# Mutating an antibody Fv against a WYL domain-containing protein

The target is a WYL domain-containing protein from Pseudomonadota.

Target sequence (residues written without a prefix): MNARRKIRLAYQDGSGSTSQRVVRPLGCFFWGQVWTLAAWCELRNDFRSFRIDRISSVNVLDAPIKNEPDKSLAQFLRKAGAPHL

Starting Fv (heavy chain H: and light chain L:, each numbered sequentially): VH: QVQLVESGGGLIQPGGSLRLSCAASGFTFSSYGMSWVRQAPGKGLEWVSVINPFDLDDYADSVKGRFTISRDNSKNTLYLQMNSLRAEDTAVYYCARNLRFYTPGAYWGQGTLVTVSS VL: QSALTQPPSASGSPGQSVTISCTGTSSNIGGTNYVSWYQQHPGKAPKLMIYEVSKRPSGVPDRFSGSKSGNTASLTVSGLQAEDEADYYCSSFDLSLFLSVFGGGTKLTVL

Predicted starting complex, target first:
């Protein structure tokens, strides 16, 4: 079992603050030179994006991810794709 | 209709702290990235900080380590915490709703003045 | 020091056309179409005139046009009118920095 697992990130945000984050990884996106990780953040109970170059470590946890449509890559993409002007 | 209203500016001494607020209305706040942009008197626009809908934040080098952007989606409010203020931080501070890629869009507030002076 | 280079000033007579340049690098203007132009009158917030290189928001007259070639974006104001006298700023997303950068601004004078 456990085809997909939660991960713990050691992450430094844009302000220089460091933290540990437990997330459901959803996908990686390339932006020409920078990669971002789309994830569901367990602590924030919300979607997050992380710059991969700001992740100093990744630990795969023994905590499987259940299929929850509200916390899926598809839902992330719907939220990210809304028109903006 | 979309509205953005900045507040929290004022006169402060070097080394002090201020928190700016940007109250948003007329749109789904959580769906948009937001920027802080400043303009020193008689000078051009300078990008200060950005936060995307997924709370990925970034800062101009001149303010890194001193300023922190945040948002509270339950209050439709964007914040800029400014610490260790310097004279060169004196400016009108605008909040703006971003286009998809961290670029200020069509909707800006009218700005709040921050004066850092002894 | 601005990440994008604009001339400090430009001028034209009513009815003429003026083009303002904005030069960056392959990591910004040369590498992405997320290029915008803003007009700012004294004491006012900036107004978005052009986004995505050449698109106009609703309410911006078609005498404002944008383009880019290589690492240089251009804003052209045709049929120049007195109210076009303002400061103009370009901006671009930067793929290397993963953020937007501004030009230093151009003061457009209508003679």
């Amino acid at each position: 079992m456990n085809a997909r697992r939660k991960i713990r990130l050691a992450y430094q945000d844009g302000s220089g603050s460091t933290s540990q984050r437990v997330v459901r990884p959803l996908g990686c996106f390339f932006w020409g030179q920078v990669w971002t990780l789309a994830a569901w953040c367990e602590l924030r109970n919300d979607f997050r994006s992380f710059r991969i170059d700001r992740i100093s470590s990744v630990n795969v946890l023994d905590a499987p991810i259940k299929n929850e449509p509200d916390k899926s890559l598809a839902q992330f993409l719907r939220k990210a794709g809304a028109p903006h002007l | 209709q979309v509205q953005l209203v900045e507040s929290g500016g004022g006169l402060i001494q070097p080394g002090g702290s201020l928190r700016l607020s940007c109250a948003a209305s007329g749109f789904t706040f959580s769906s948009y990235g937001m920027s802080w942009v400043r303009q020193a008197p008689g000078k051009g626009l300078e990008w200060v900080s950005v936060i995307n809908p997924f709370d990925l934040d970034d800062y101009a080098d001149s303010v890194k380590g001193r300023f922190t952007i945040s948002r509270d989606n339950s209050k439709n409010t964007l914040y800029l915490q400014m610490n260790s203020l310097r004279a060169e931080d004196t400016a009108v501070y605008y909040c703006a709703r971003n286009l998809r890629f961290y670029t200020p869009g069509a909707y800006w507030g009218q700005g709040t003045l921050v004066t850092v002076s002894s | 020091q601005s990440a994008l280079t604009q001339p400090p000033s430009a001028s034209g007579s009513p009815g003429q056309s003026v083009t303002i340049s904005c030069t960056g690098t392959s990591s910004n203007i040369g590498g992405t179409n997320y290029v915008s132009w803003y007009q700012q009158h004294p004491g006012k917030a900036p107004k978005l005139m052009i986004y995505e290189v050449s698109k106009r928001p609703s309410g911006v007259p078609d005498r404002f046009s944008g383009s880019k070639s290589g690492n240089t974006a251009s804003l052209t104001v045709s049929g120049l009118q007195a109210e076009d006298e303002a400061d103009y700023y370009c901006s671009s997303f930067d793929l290397s920095l993963f953020l937007s950068v501004f030009g230093g601004g151009t003061k457009l004078t209508v003679l």

Every structure described here, and the effect of every mutation, is computed rather than measured.

## 1. H:L56D and L:F98Y

With H:L56D and L:F98Y together, predicted affinity decreases sharply, and the starting Fv remains the parent. There, H:L56 in CDR-H2 rests against strand residues S49, F50 and R51, while L:F98 in CDR-L3 meets W31, V34, T36 and R51. The mutant cannot be placed reliably. Adding a charge or a hydroxyl to these nonpolar side chains may make them costly to bury, but their effects cannot be separated here.

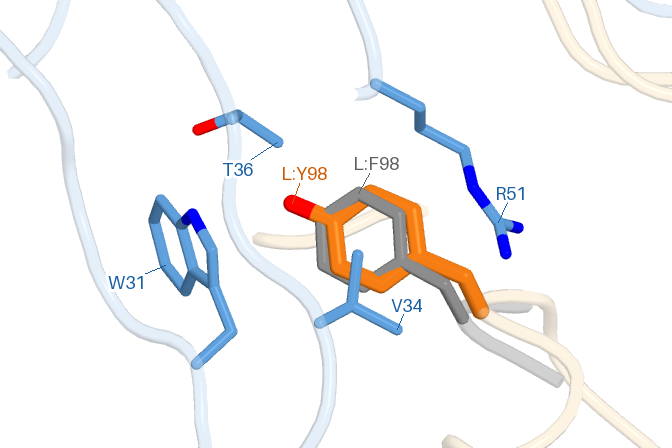
L:F98Y overlaid on the parent's pose near W31, V34, T36 and R51, with the old side chain gray, the new one orange and target residues blue. These views use one predicted model apiece and draw its polar contacts as dashes; only those that persist from model to model count as bonds in the text.

## 2. H:D55W

H:D55W is predicted to bind better and becomes the parent. The CDR-H2 aspartate forms a salt bridge with R44 and touches R48. Tryptophan gives up the salt bridge, but lies against both arginines and hydrogen-bonds to D46. Aromatic rings pair well with arginine, and this broader contact probably outweighs the lost charge pair.

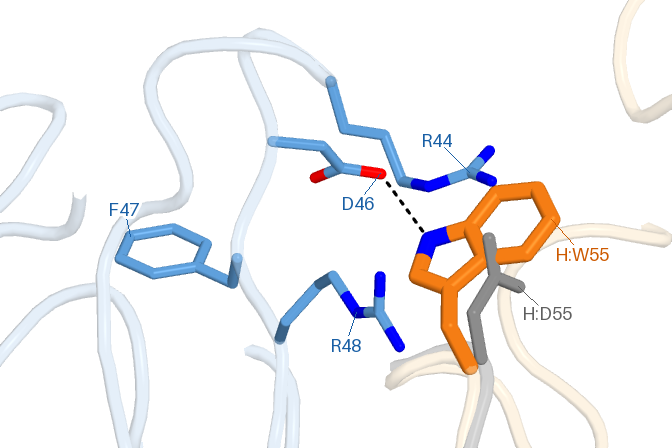
H:D55W with target residues R44, D46, F47 and R48.

## 3. H:D58E

Predicted affinity increases with H:D58E, which is carried forward. Both acids form salt bridges from CDR-H2 to R51 and R54, so glutamate's extra methylene may simply allow better geometry. Elsewhere, H:Y32 gains a hydrogen bond to the P83 backbone, and L:L95 comes to rest against Q33.

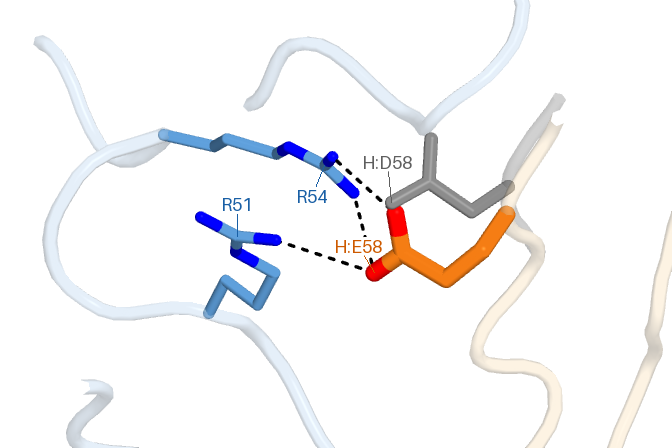
H:D58E with target residues R51 and R54.

## 4. H:Y59H and L:F98W

Combining H:Y59H with L:F98W underperforms in silico, so the parent stands. H:Y59 in CDR-H2 covers G14 and S15, whereas histidine keeps the S15 contact and hydrogen-bonds to the G14 backbone. The bulkier L:W98 retains W31, V34 and R51 but misses T36. Either ring may fit less well than the one it replaces.

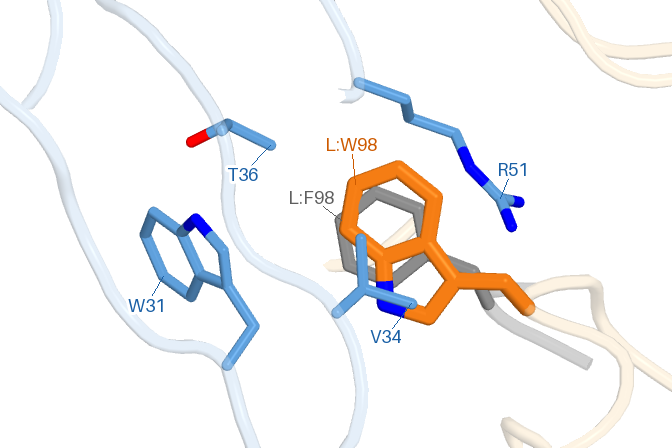
L:F98W with target residues W31, V34, T36 and R51.

## 5. H:F54G

H:F54G is strongly disfavored by the calculation and is dropped. This CDR-H2 phenylalanine nestles between strand residues F47, R48 and S49 and helix residues F76, K79 and A80, and its backbone hydrogen-bonds to that of S49. With glycine, no dependable binding mode emerges. Removing the ring probably empties a central anchoring site and may also loosen the loop.

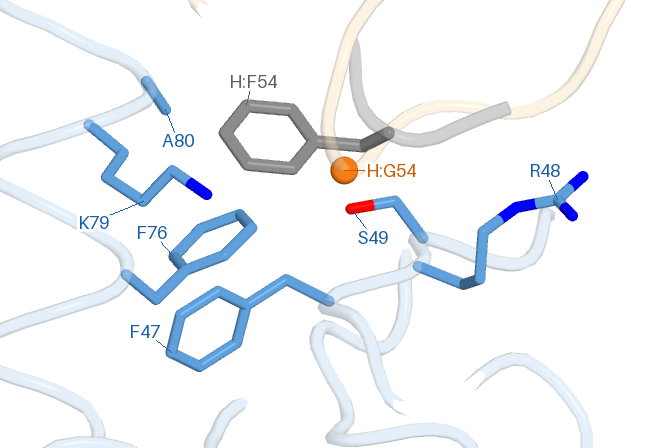
H:F54G with target residues F47, R48, S49, F76, K79 and A80.

## 6. H:P53F and H:R100S

The design carrying H:P53F and H:R100S is predicted to bind much worse and is discarded. In CDR-H2, proline only grazes F47 and K79, while phenylalanine presses against K79 and A80. In CDR-H3, serine loses the arginine's hydrogen bond to the G81 backbone and its contact with H84. H:F101 also leaves W31, which H:Y102 now touches. The lost arginine, the added bulk or both could be responsible.

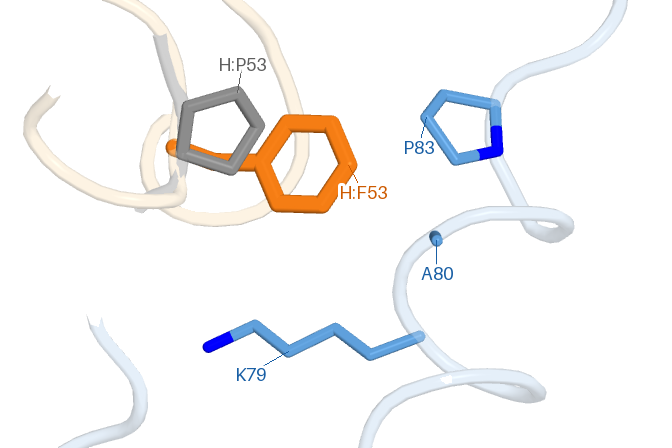
H:P53F with target residues K79, A80 and P83.

## 7. H:A106Y

H:A106Y leaves predicted affinity essentially unchanged and is not adopted. The CDR-H3 alanine makes a backbone-to-backbone hydrogen bond with L85, whereas tyrosine finds no lasting partner. The contacts of H:L99 with L85, H:F101 with W31 and H:Y32 with P83 also disappear. These losses do not explain the neutral result, and they caution against treating every modelled contact as essential.

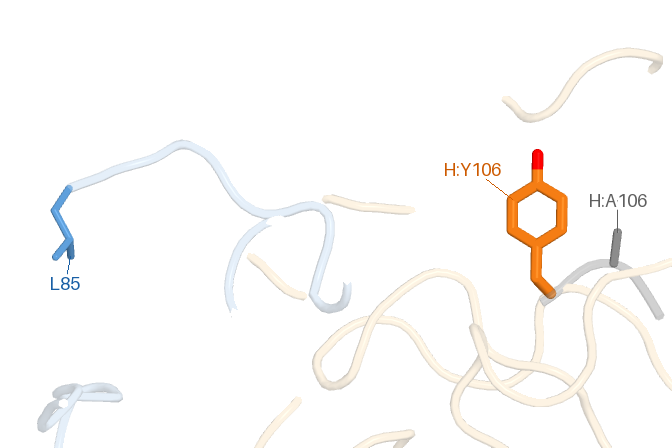
H:A106Y with target residue L85.

## 8. H:F101W and L:F98L

Pairing H:F101W with L:F98L greatly decreases predicted affinity, and neither is kept. In CDR-H3, tryptophan preserves the W31 contact, reaches A80 and P83, and hydrogen-bonds to the A80 backbone. L:L98 still meets W31, V34 and R51, but not T36. Meanwhile, H:F54 loses its side-chain contact with S49 and H:W55 its hydrogen bond to D46, so the local gains may come at the expense of CDR-H2's fit.

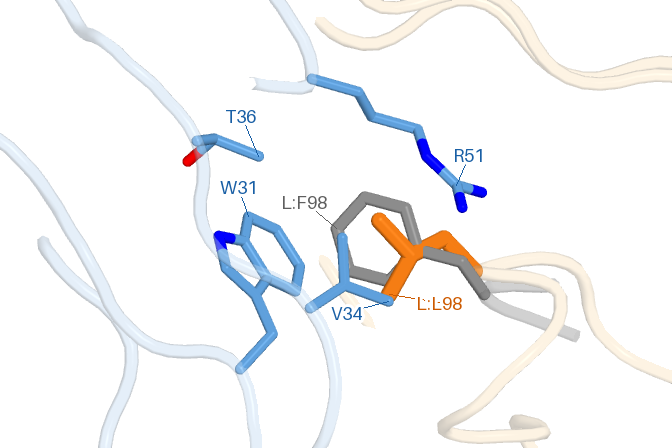
L:F98L with target residues W31, V34, T36 and R51.

## 9. H:P53 retained, L:F98I introduced

L:F98I alone underperforms by a wide margin in silico and is set aside. Where phenylalanine spans W31, V34, T36 and R51, isoleucine reaches only V34. Hydrophobicity therefore seems insufficient here. The site appears to suit a flat ring with more reach than a short, branched side chain offers.

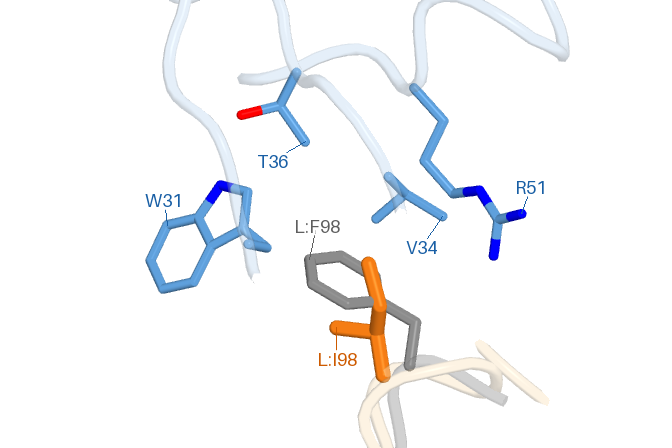
L:F98I with target residues W31, V34, T36 and R51.

## 10. H:P53S

The calculation is indifferent to H:P53S, so the parent keeps its proline. Proline brushes F47 and K79, and serine brushes only K79. The position seems to contribute little directly, and the loop apparently tolerates losing proline's rigidity.

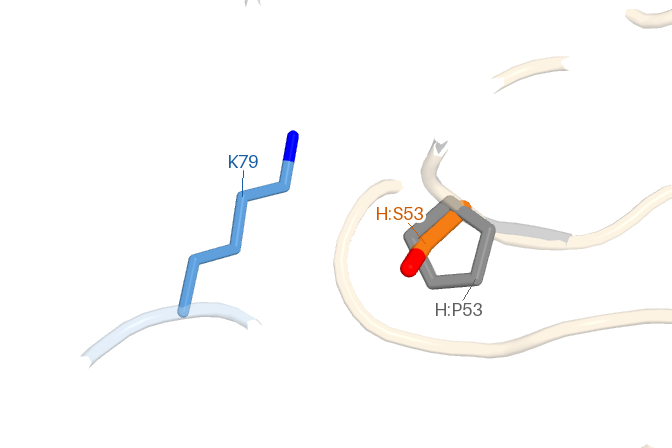
H:P53S with target residue K79.

## 11. H:Y102F and L:L95I

Together, H:Y102F and L:L95I outperform the parent in silico, and both are carried forward. Neither ring at H:102 in CDR-H3 engages the target consistently. In CDR-L3, isoleucine adds G32 to leucine's contact with Q33, while L:F98 loses T36. A closer fit to the target's loop is plausible, but an indirect benefit from removing the tyrosine hydroxyl is also possible.

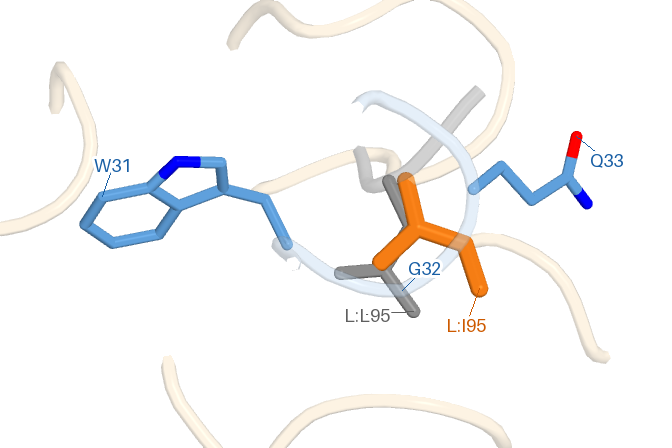
L:L95I with target residues W31, G32 and Q33.

## 12. H:E58D and H:F101Y

Predicted affinity falls steeply with H:E58D and H:F101Y, leaving the parent in place. The parent's H:E58 bridges R51 and R54, and its H:F101 lies against W31, but the mutant's position on the target is uncertain. Shortening the acid undoes the gain of design 3. Since earlier designs dock with aspartate there, the new hydroxyl near W31 may add to the damage.

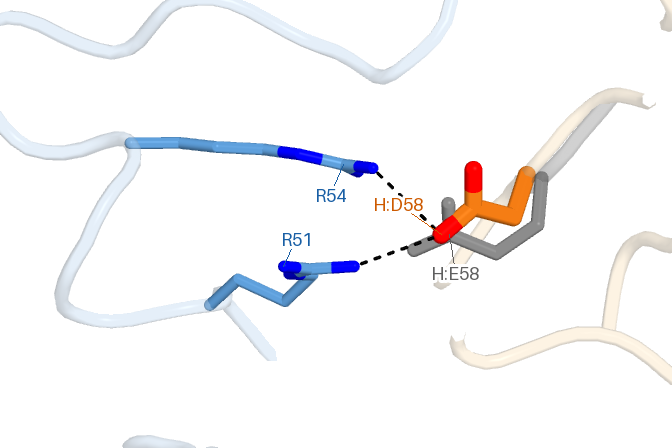
H:E58D with target residues R51 and R54.

## 13. H:E58Q and H:N98Q

The calculation heavily disfavors H:E58Q with H:N98Q, and the pair is dropped. Neutral H:Q58 replaces the salt bridges to R51 and R54 with a hydrogen bond to R54, although H:D57 now forms a salt bridge with that arginine. In CDR-H3, H:Q98 loses asparagine's faint contact with H84, and H:F101 slips off W31. The missing charge is a likely cause, but it is not tested alone.

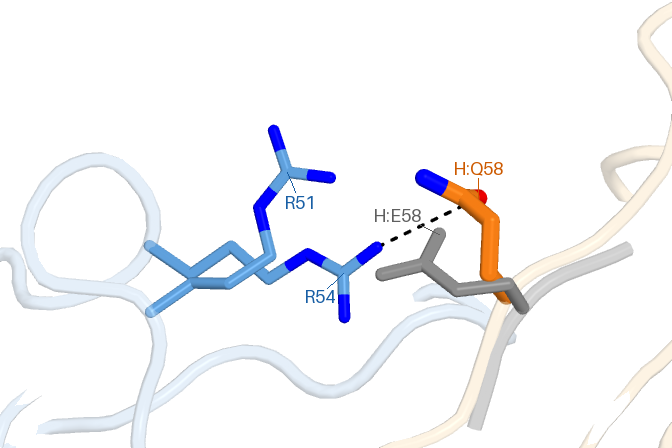
H:E58Q with target residues R51 and R54.

## 14. H:L56V

H:L56V is predicted to bind worse and is not retained. Leucine in this parent touches S49 and F50, while the shorter valine reaches only S49. H:D57 gains a backbone hydrogen bond to R54, but this apparently cannot make up for covering less of the strand.

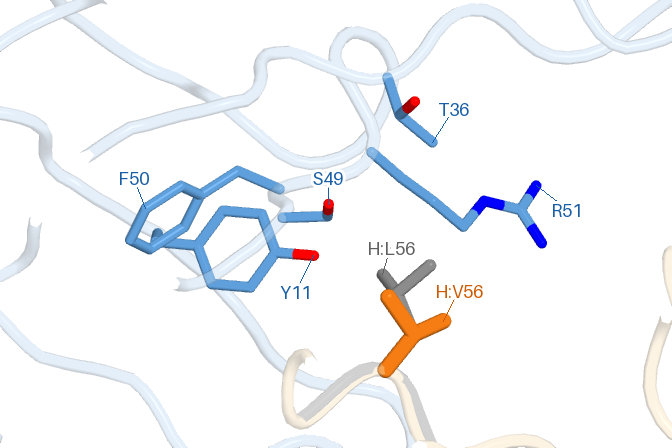
H:L56V with target residues Y11, T36, S49, F50 and R51.

## 15. L:I95S and L:F98Y

A large decrease in predicted affinity follows L:I95S with L:F98Y, so the parent is unchanged. Isoleucine sits against G32 and Q33, whereas serine merely skims W31 and Q33. L:Y98 keeps the contacts with W31, V34 and R51. The lost nonpolar bulk at L:95 could explain the result, though the tyrosine, also present in design 1, may share the blame.

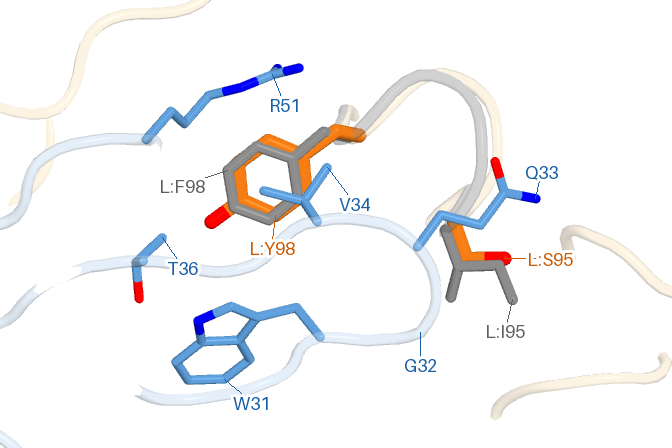
L:F98Y and L:I95S with target residues W31, G32, Q33, V34, T36 and R51.

## 16. H:W55G

H:W55G underperforms in silico, and the tryptophan stays. Glycine loses the contact with R44 and the hydrogen bond to D46, and scarcely reaches R48. New backbone hydrogen bonds from H:F54 to R48 and from H:D57 to R54 seem not to compensate. As in design 2, the large ring appears valuable over these arginines.

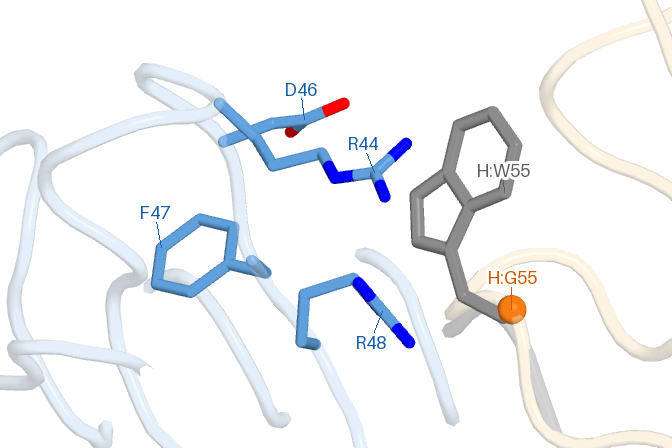
H:W55G with target residues R44, D46, F47 and R48.

## 17. L:S96L

With L:S96L, predicted affinity decreases, and the mutation is left out. The CDR-L3 serine has only a glancing contact with Q33. Leucine settles against that residue, but L:I95 loses it, while H:F102 picks up W31. The larger side chain may displace its neighbor instead of adding useful contact.

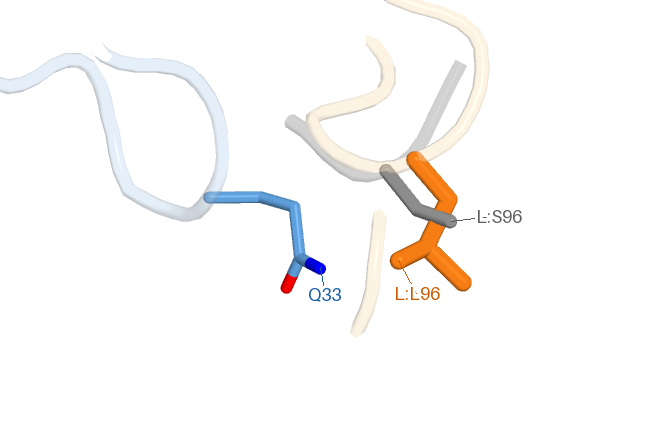
L:S96L with target residue Q33.

## The final design and what the predictions favor

Design 11 is the best overall, carrying H:D55W, H:D58E, H:Y102F and L:L95I. It has a confidently modelled interface and is predicted to bind far better than the starting Fv.

Final Fv: VH: QVQLVESGGGLIQPGGSLRLSCAASGFTFSSYGMSWVRQAPGKGLEWVSVINPFWLDEYADSVKGRFTISRDNSKNTLYLQMNSLRAEDTAVYYCARNLRFFTPGAYWGQGTLVTVSS VL: QSALTQPPSASGSPGQSVTISCTGTSSNIGGTNYVSWYQQHPGKAPKLMIYEVSKRPSGVPDRFSGSKSGNTASLTVSGLQAEDEADYYCSSFDISLFLSVFGGGTKLTVL

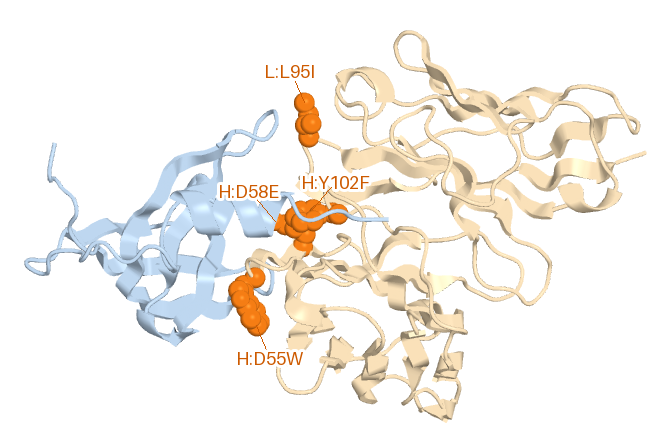
The final complex, with the target pale blue, the binder pale orange and side chains that differ from the start as orange spheres.

The predictions favor a CDR-H2 closely matched to the target's D46–R51 strand and its neighbors. H:F54 supplies an aromatic anchor between strand and helix, and H:W55 a broad ring that covers R44 and R48 and hydrogen-bonds to D46. H:56 needs a nonpolar side chain long enough to reach F50. H:58 does best with glutamate facing R51 and R54.

In CDR-L3, the calculation favors phenylalanine at L:98 against W31, V34 and R51. Every design replacing it fares worse, although only isoleucine is tested alone. Isoleucine at L:95, beside G32 and Q33, is supported only in combination with H:Y102F. The cases for keeping H:Y59, H:R100 and H:F101 likewise rest on paired mutations.

The predictions argue against shrinking H:F54, H:W55, H:L56 or L:F98, shortening or neutralizing H:E58, and placing leucine at L:96. H:P53S and H:A106Y are tolerated but offer no predicted gain.